# An antibody Fv on the surface of ribonuclease VapC

The binder covered a mostly helical surface of ribonuclease VapC from Propionibacteriales, where hydrophobic side chains lay among acidic ones, and reached toward the target's N-terminal loop. All structures and binding effects described here were predicted by computation, not measured.

Target sequence: MRTQMTDRVLLDSNVLIAAIDSSRQGHLLARSLIESDPRALSVTGQNLREFLSALTRPTSANGYGAPGDRAVADWAEITSTMEFMDETPGSRQLLTSFVSDGKATGKQVHDANLVAVAVEHGATTLITANRCHFERFAEFIEVEELF

Starting Fv: VH: QVQLQQSGAELVKPGASVKLSCKASGYIFLAFDIYWVKQRPGQGLEWIGEINVLRGETNFNEKFKSKATLTVDKSSSTAYMQLSSLTSEDSAVYYCTRIFKEAYWGQGTLVTVSA VL: DIQMTQSPASLSVSVGETVTITCRASENIDNKLAWYQQKQGKSPQLLVYAASKLADGVPSRFSGSGSGTQYSLKINSLQSEDFGSYYCQHYSPGSLTFGGGTKLEIK

This is the structural model for those sequences.
Amino acid sequence: MRTQMTDRVLLDSNVLIAAIDSSRQGHLLARSLIESDPRALSVTGQNLREFLSALTRPTSANGYGAPGDRAVADWAEITSTMEFMDETPGSRQLLTSFVSDGKATGKQVHDANLVAVAVEHGATTLITANRCHFERFAEFIEVEELF
Amino acid sequence: QVQLQQSGAELVKPGASVKLSCKASGYIFLAFDIYWVKQRPGQGLEWIGEINVLRGETNFNEKFKSKATLTVDKSSSTAYMQLSSLTSEDSAVYYCTRIFKEAYWGQGTLVTVSA
Amino acid sequence: DIQMTQSPASLSVSVGETVTITCRASENIDNKLAWYQQKQGKSPQLLVYAASKLADGVPSRFSGSGSGTQYSLKINSLQSEDFGSYYCQHYSPGSLTFGGGTKLEIK
Repeated sequence: MRTQMTDRVLLDSNVLIAAIDSSRQGHLLARSLIESDPRALSVTGQNLREFLSALTRPTSANGYGAPGDRAVADWAEITSTMEFMDETPGSRQLLTSFVSDGKATGKQVHDANLVAVAVEHGATTLITANRCHFERFAEFIEVEELF
Repeated sequence: QVQLQQSGAELVKPGASVKLSCKASGYIFLAFDIYWVKQRPGQGLEWIGEINVLRGETNFNEKFKSKATLTVDKSSSTAYMQLSSLTSEDSAVYYCTRIFKEAYWGQGTLVTVSA
Repeated sequence: DIQMTQSPASLSVSVGETVTITCRASENIDNKLAWYQQKQGKSPQLLVYAASKLADGVPSRFSGSGSGTQYSLKINSLQSEDFGSYYCQHYSPGSLTFGGGTKLEIK
């Protein structure tokens, strides 16, 4: 059991994307957060998939059109000091409880999964650029807006 | 609607053990830790320990590490605390509580240790 | 572990007075502090969390303030139902500590 706890923070994928895209609202705040926040920042496999999907999607489909090797390198660079939180049997059990209790339907299940993984790993805070997507989960985790 | 319903009062002899229960309702039990607190008559609140409901992992106030054992039964949404090797110093009200932003407390269980 | 020093230990006051109870942490606790009221024979009831946020249903005459290592609970215009004991409580993963309590009595 880890007995010394730093405040653990899970980053939503839109925070990571804001950190690499200088034209995005919140870019400087995302960079400052990643470079200077004293808390233990974390990401999940879902964040990895969402980040790579956004970066490699063609620009005609509202993506960045990045080559795959560049997208992977950008991920590695931006998350180099962060913890990685894997899905576990516990996080899957919590996710199914969220769904059966009516906390998430359809695409909201993906947001619920991020929260379930965070809670299972002892993260107390989720930082997002899209607070409204996570308000329904505020009872389970502190929802902090990037800007 | 969040409720933590605790088991009834216990009258026990020194040296015995007792197992107290705390049944949760009105929320997703797996999403929150359960904390246990001791209060002796006329005295303040003292943290005993916590249990992560999802993983079953525990953290204790060092004073209580050898006194208390914490468990959960996920299927019944019930947390348990066993107190061992009871002495008169263990006579107290024991609370379970769920603390995250808001706090919800059980009604308390009185344990009386009497020869 | 973090120690919480709460003062005063007891206070004799009249209805209508304003009361301030203080709690000092042994190190910075970053507003991770709650205040509880406990009436005799009852379980504690949350008044304030995150140092300054009122819990649902708590009258506005209660307010919390402070930062770092110094925190206060203020009760404006004390009512007869406000007598009882008050506790501060620090919370974080792996650490939970109560202050020693303040008994608020009628006089």

Binder residues are marked HC (heavy chain) or LC (light chain) and numbered sequentially along each chain; unmarked residues belong to the target. Each trial was compared with the baseline, the best design up to that point.

## The CDR-H1 and CDR-H3 face

The first trial combined HC Ile28Trp with HC Phe32Tyr, which, per the model, probably impaired recognition severely. In CDR-H1, HC Ile28 had rested against Ser97, Phe98, Asp101, Lys103 and Phe140, and HC Phe32 against Glu139 and Phe140. The variant could not be placed reliably, so crowding by the larger side chains was only a possible cause.

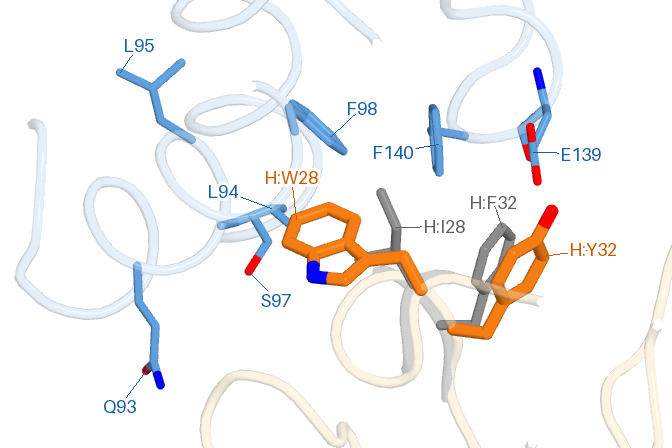
HC Ile28Trp and HC Phe32Tyr overlaid on the earlier pose near Phe98 and Phe140, with old side chains gray, new ones orange and target residues blue. Only one of the repeated predictions is pictured each time, with dashes for its possible hydrogen bonds; some don't hold up in repeat predictions, and the text doesn't count them.

With HC Leu30Ile and HC Glu102Gln, recognition was expected to improve. HC Leu30 had touched Gln93; isoleucine, branching closer to the backbone, also reached Leu94. HC residue 102 made no stable contact in either form, although removing its charge may have suited this acidic surface. The pose shifted: HC Leu54 traded Leu94 for Gln93, and HC Phe100 traded Glu139 for Thr124. Both mutations entered the baseline.

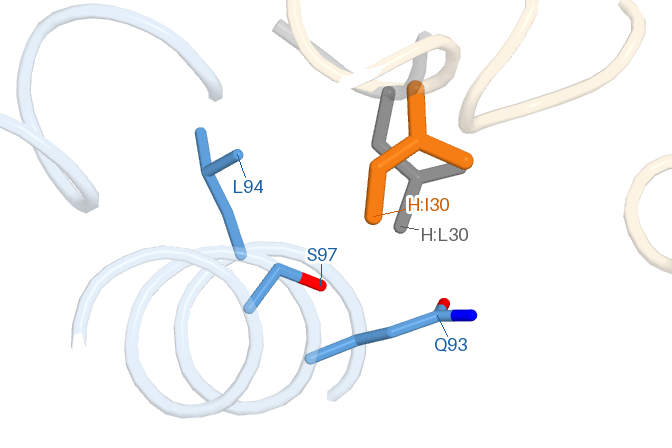
HC Leu30Ile beside Gln93, Leu94 and Ser97.

Where HC Lys101Leu and LC Lys53Arg were made, predicted affinity fell sharply. Both lysines had formed salt bridges with Glu142, and HC Lys101 had also hydrogen-bonded to the Ala138 backbone. Leucine could supply neither interaction, a plausible cause, but no dependable pose emerged.

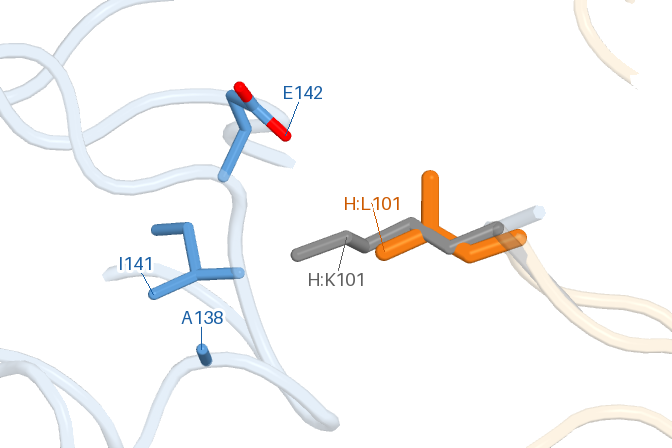
HC Lys101Leu near Ala138, Ile141 and Glu142.

Per the model, HC Phe100Leu with LC Glu27Val probably weakened recognition. The CDR-H3 ring had lain against Thr124, Phe140 and Ile141, whereas leucine only grazed Glu139 and Phe140 in a shifted pose. LC residue 27 stayed out of contact, which pointed to the lost aromatic surface.

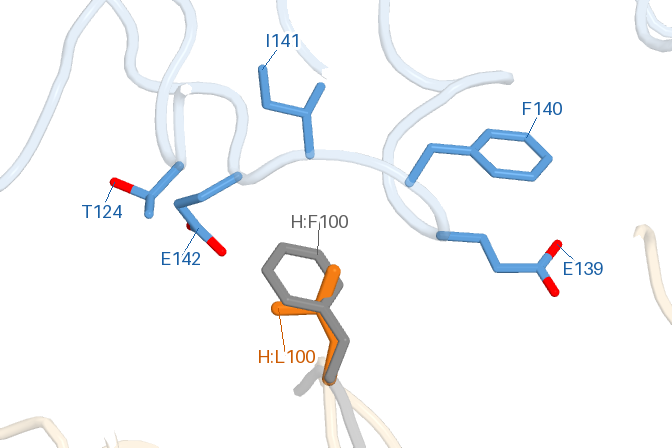
HC Phe100Leu near Thr124, Phe140 and Ile141.

Under HC Ile30Leu and HC Arg55Thr, recognition was expected to continue about unaltered. The restored leucine lost Leu94, and threonine merely brushed Glu120, the salt-bridge partner of HC Arg55. As the pose moved, HC Asp33 paired with Arg2 and HC Ile28 reached Lys103, perhaps compensating. The baseline stood.

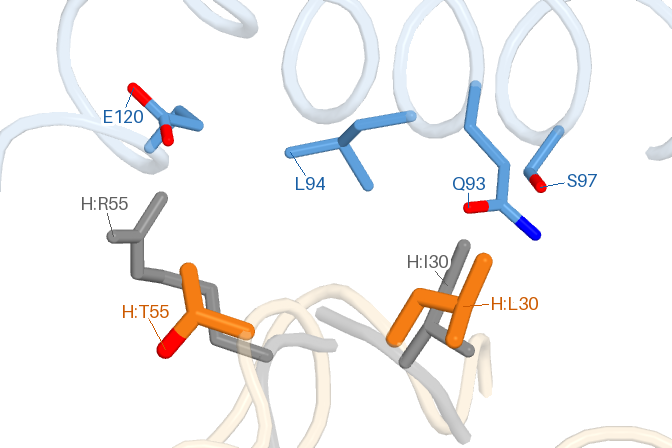
HC Ile30Leu and HC Arg55Thr near Gln93, Leu94 and Glu120.

## The light-chain flank and CDR-H2

Where LC Asp30Asn and LC Ala55Gly were made, predicted affinity climbed. LC Asp30, in CDR-L1, had held a negative charge close to Asp7; the similarly sized, neutral asparagine touched it only lightly. Relief of repulsion was the likely benefit, since LC residue 55 made no lasting contact, though neither mutation was tested alone. Both were carried forward.

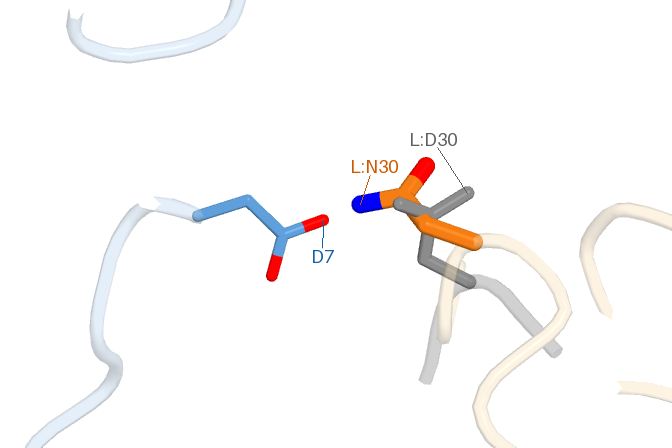
LC Asp30Asn beside Asp7.

According to the model, HC Gly56Glu and LC Tyr91Lys probably left recognition intact. Neither position engaged the target steadily before or after, which may explain why new charges were tolerated. They were not retained.

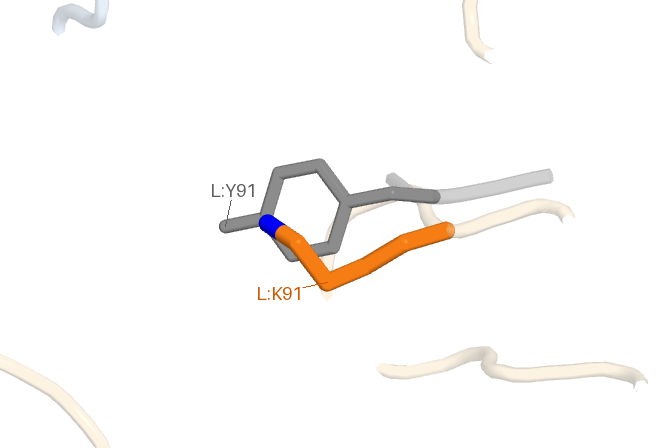
LC Tyr91Lys, with no target residue close enough to draw.

With HC Leu54Thr and LC Pro93Ala, recognition was expected to deteriorate. Threonine kept the CDR-H2 contact with Gly90, but alanine lost the contact that LC Pro93 had made with Met5. The proline ring may have supplied both nonpolar surface and a rigid CDR-L3.

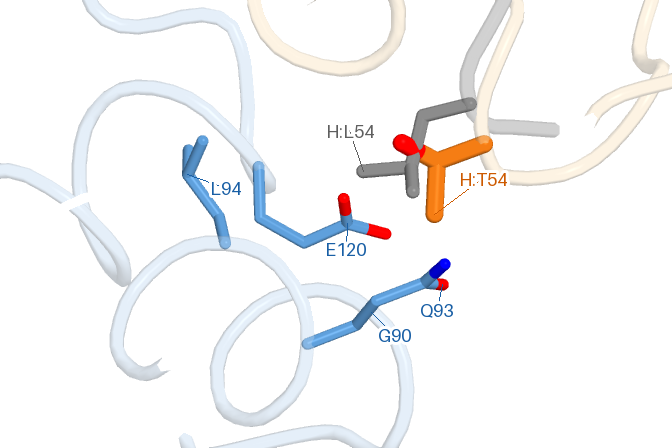
HC Leu54Thr near Gly90, Gln93, Leu94 and Glu120.

Modelled affinity slipped where HC Arg55Thr accompanied LC Lys32Arg. Threonine gave up the salt bridge and backbone hydrogen bond to Glu120. LC Arg32 still paired with Asp7, but without the lysine's close packing. HC Asp33 again found Arg2, yet that was apparently insufficient here.

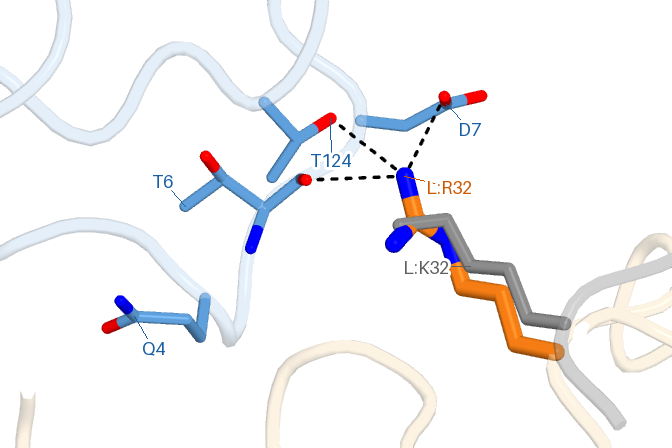
LC Lys32Arg near Thr6, Asp7 and Thr124.

## Glu120, Phe140 and the N-terminal loop

Per the model, HC Arg55Tyr with HC Phe100Leu probably impaired recognition. Tyrosine lay against Gly90 and hydrogen-bonded to Glu120, but offered no charge. HC Leu100 left the patch around Phe140 for Gln4 and Met5, while HC Ala31 and HC Asp33 gained hydrogen bonds to Gln4. These contacts seemed a poor exchange for the originals.

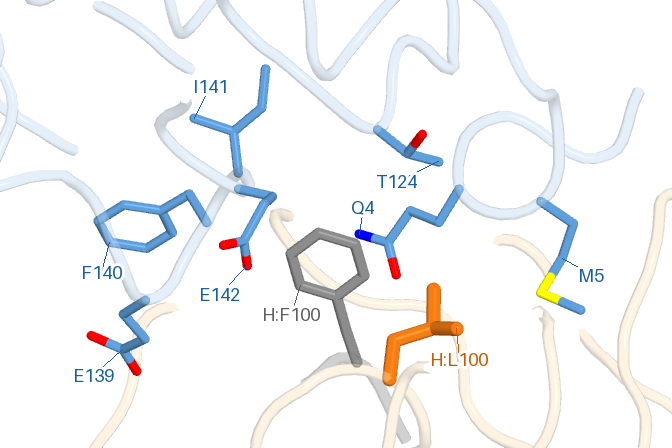
HC Phe100Leu among Gln4, Met5, Thr124 and Phe140.

Given LC Lys32Val and LC Pro93Ile, recognition was expected to deteriorate greatly. Valine could not pair with Asp7, and isoleucine only skimmed Thr6 instead of resting on Met5. The pose shifted, consistent with the light chain losing its footing on this loop.

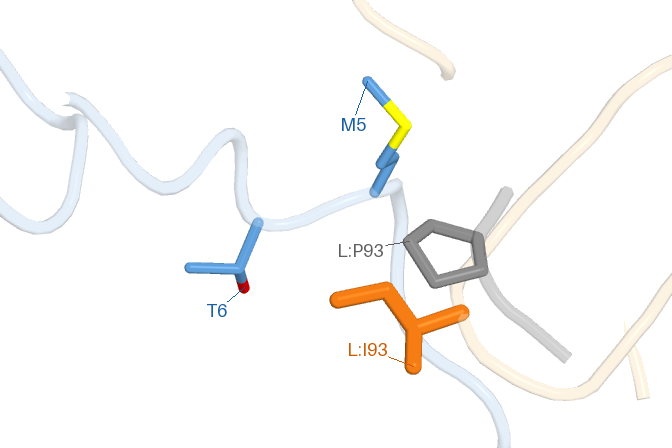
LC Pro93Ile near Met5 and Thr6.

Where HC Arg55Ile and HC Arg98His were made, computed affinity dropped steeply. Isoleucine scarcely met Glu120, and histidine, shorter and mostly uncharged, lost the CDR-H3 salt bridge to Glu139. LC Lys53 also parted from Glu142, so the loss probably reflected widespread unpairing of the target's glutamates.

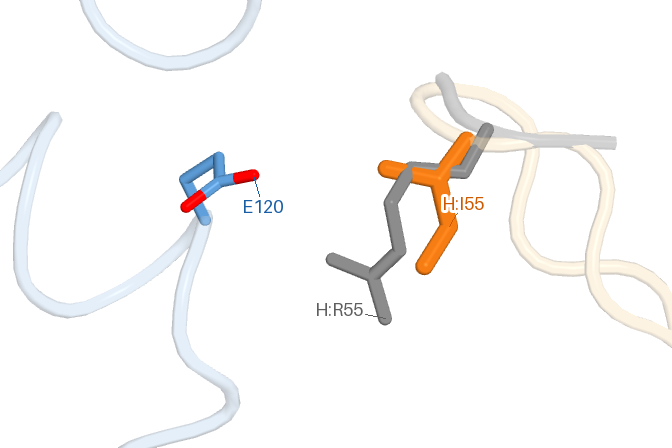
HC Arg55Ile beside Glu120.

The model indicated that HC Phe32Trp with LC Ser95Asn probably damaged recognition badly. HC Phe32 had fitted against Glu139 and Phe140, and LC Ser95 had hydrogen-bonded to Arg2. No trustworthy placement was found. As in the first trial, a larger ring at HC position 32 may not have fitted.

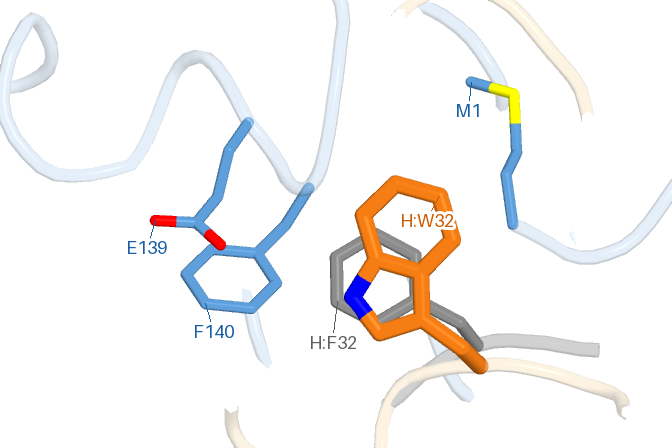
HC Phe32Trp near Glu139 and Phe140.

With HC Arg55Gly and HC Phe100Trp, recognition was expected to decline markedly. Glycine abandoned Glu120. Tryptophan kept Thr124 and Phe140 and hydrogen-bonded to the Glu139 backbone, but lost Ile141. HC Lys74 gained a hydrogen bond to Gln93, while LC Lys53 lost Glu142. The broken salt bridges may have outweighed the gains.

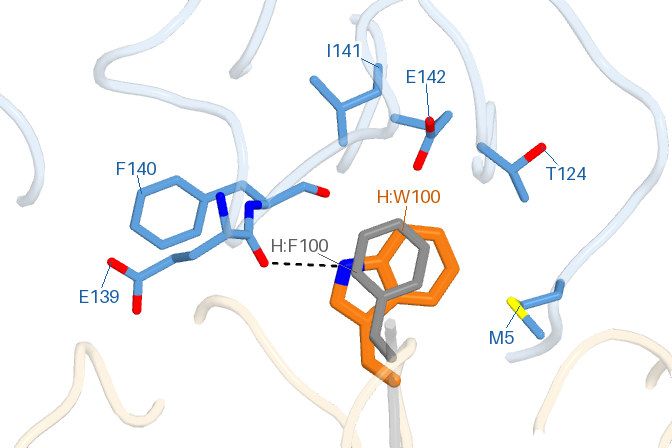
HC Phe100Trp near Thr124, Glu139, Phe140 and Ile141.

Predicted affinity plunged where HC Tyr27Asn joined HC Arg55Leu. HC Tyr27 had only brushed Glu139, though it may have supported CDR-H1, and leucine could not reproduce arginine's polar bonds to Glu120. The variant's position was too uncertain to separate these explanations.

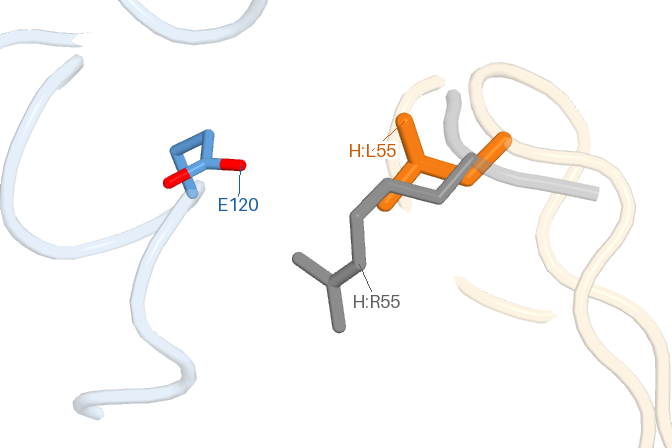
HC Arg55Leu overlaid on the earlier pose beside Glu120.

Per the model, HC Gly56Asp and LC Ser95Thr probably left recognition much the same. HC residue 56 again made no steady contact. Threonine lost the serine's hydrogen bond and packing with Arg2, suggesting that this interaction was dispensable. The baseline was kept.

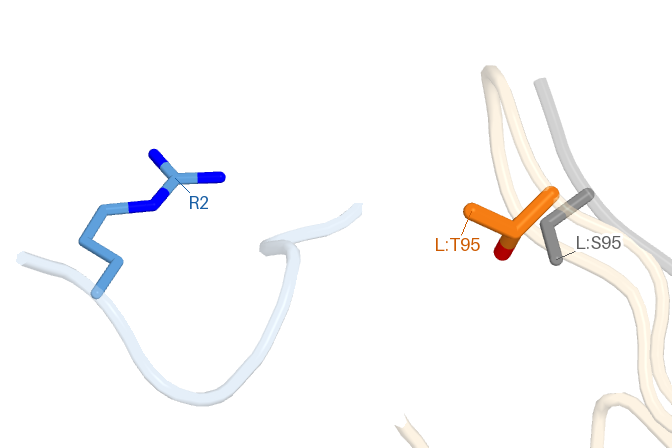
LC Ser95Thr near Arg2.

## The interface as a whole

The best design carried HC Leu30Ile, HC Glu102Gln, LC Asp30Asn and LC Ala55Gly. It was predicted to bind better than the starting Fv, with moderate confidence in the modelled interface.

Final Fv: VH: QVQLQQSGAELVKPGASVKLSCKASGYIFIAFDIYWVKQRPGQGLEWIGEINVLRGETNFNEKFKSKATLTVDKSSSTAYMQLSSLTSEDSAVYYCTRIFKQAYWGQGTLVTVSA VL: DIQMTQSPASLSVSVGETVTITCRASENINNKLAWYQQKQGKSPQLLVYAASKLGDGVPSRFSGSGSGTQYSLKINSLQSEDFGSYYCQHYSPGSLTFGGGTKLEIK

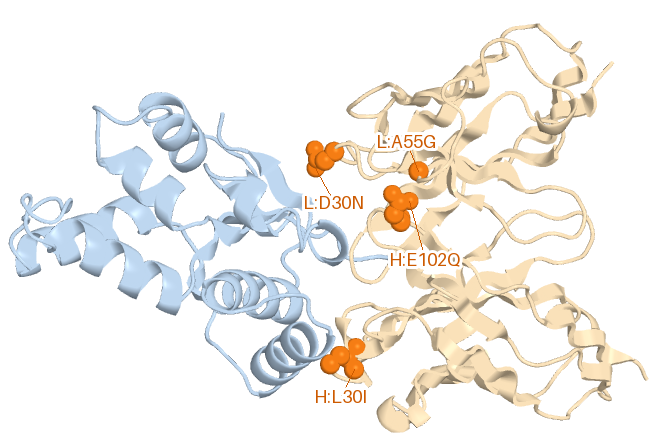
The final complex, with the target pale blue, the binder pale orange and side chains that differ from the start as orange spheres.

Because mutations came in pairs, preferences at single positions remained inferences. The predictions favored a close-fitting hydrophobic center: HC Ile28, HC Ala31, HC Phe32 and HC Phe100 around Phe140, with HC Ile30 on Gln93 and Leu94 and LC Pro93 on Met5. Phenylalanine suited HC positions 32 and 100; variants with larger rings at either, or leucine at 100, fared worse.

Around that center, the predictions favored long, positive side chains facing the target's acids: HC Arg98 at Glu139, HC Lys101 and LC Lys53 at Glu142, LC Lys32 at Asp7, and HC Arg55 at Glu120, although the last was once replaced without net cost. HC position 56 and LC position 91 tolerated change. The changes to avoid were added bulk in CDR-H1, loss of the basic partners or LC Pro93, and a negative charge at LC position 30, where a neutral side chain was favored beside Asp7.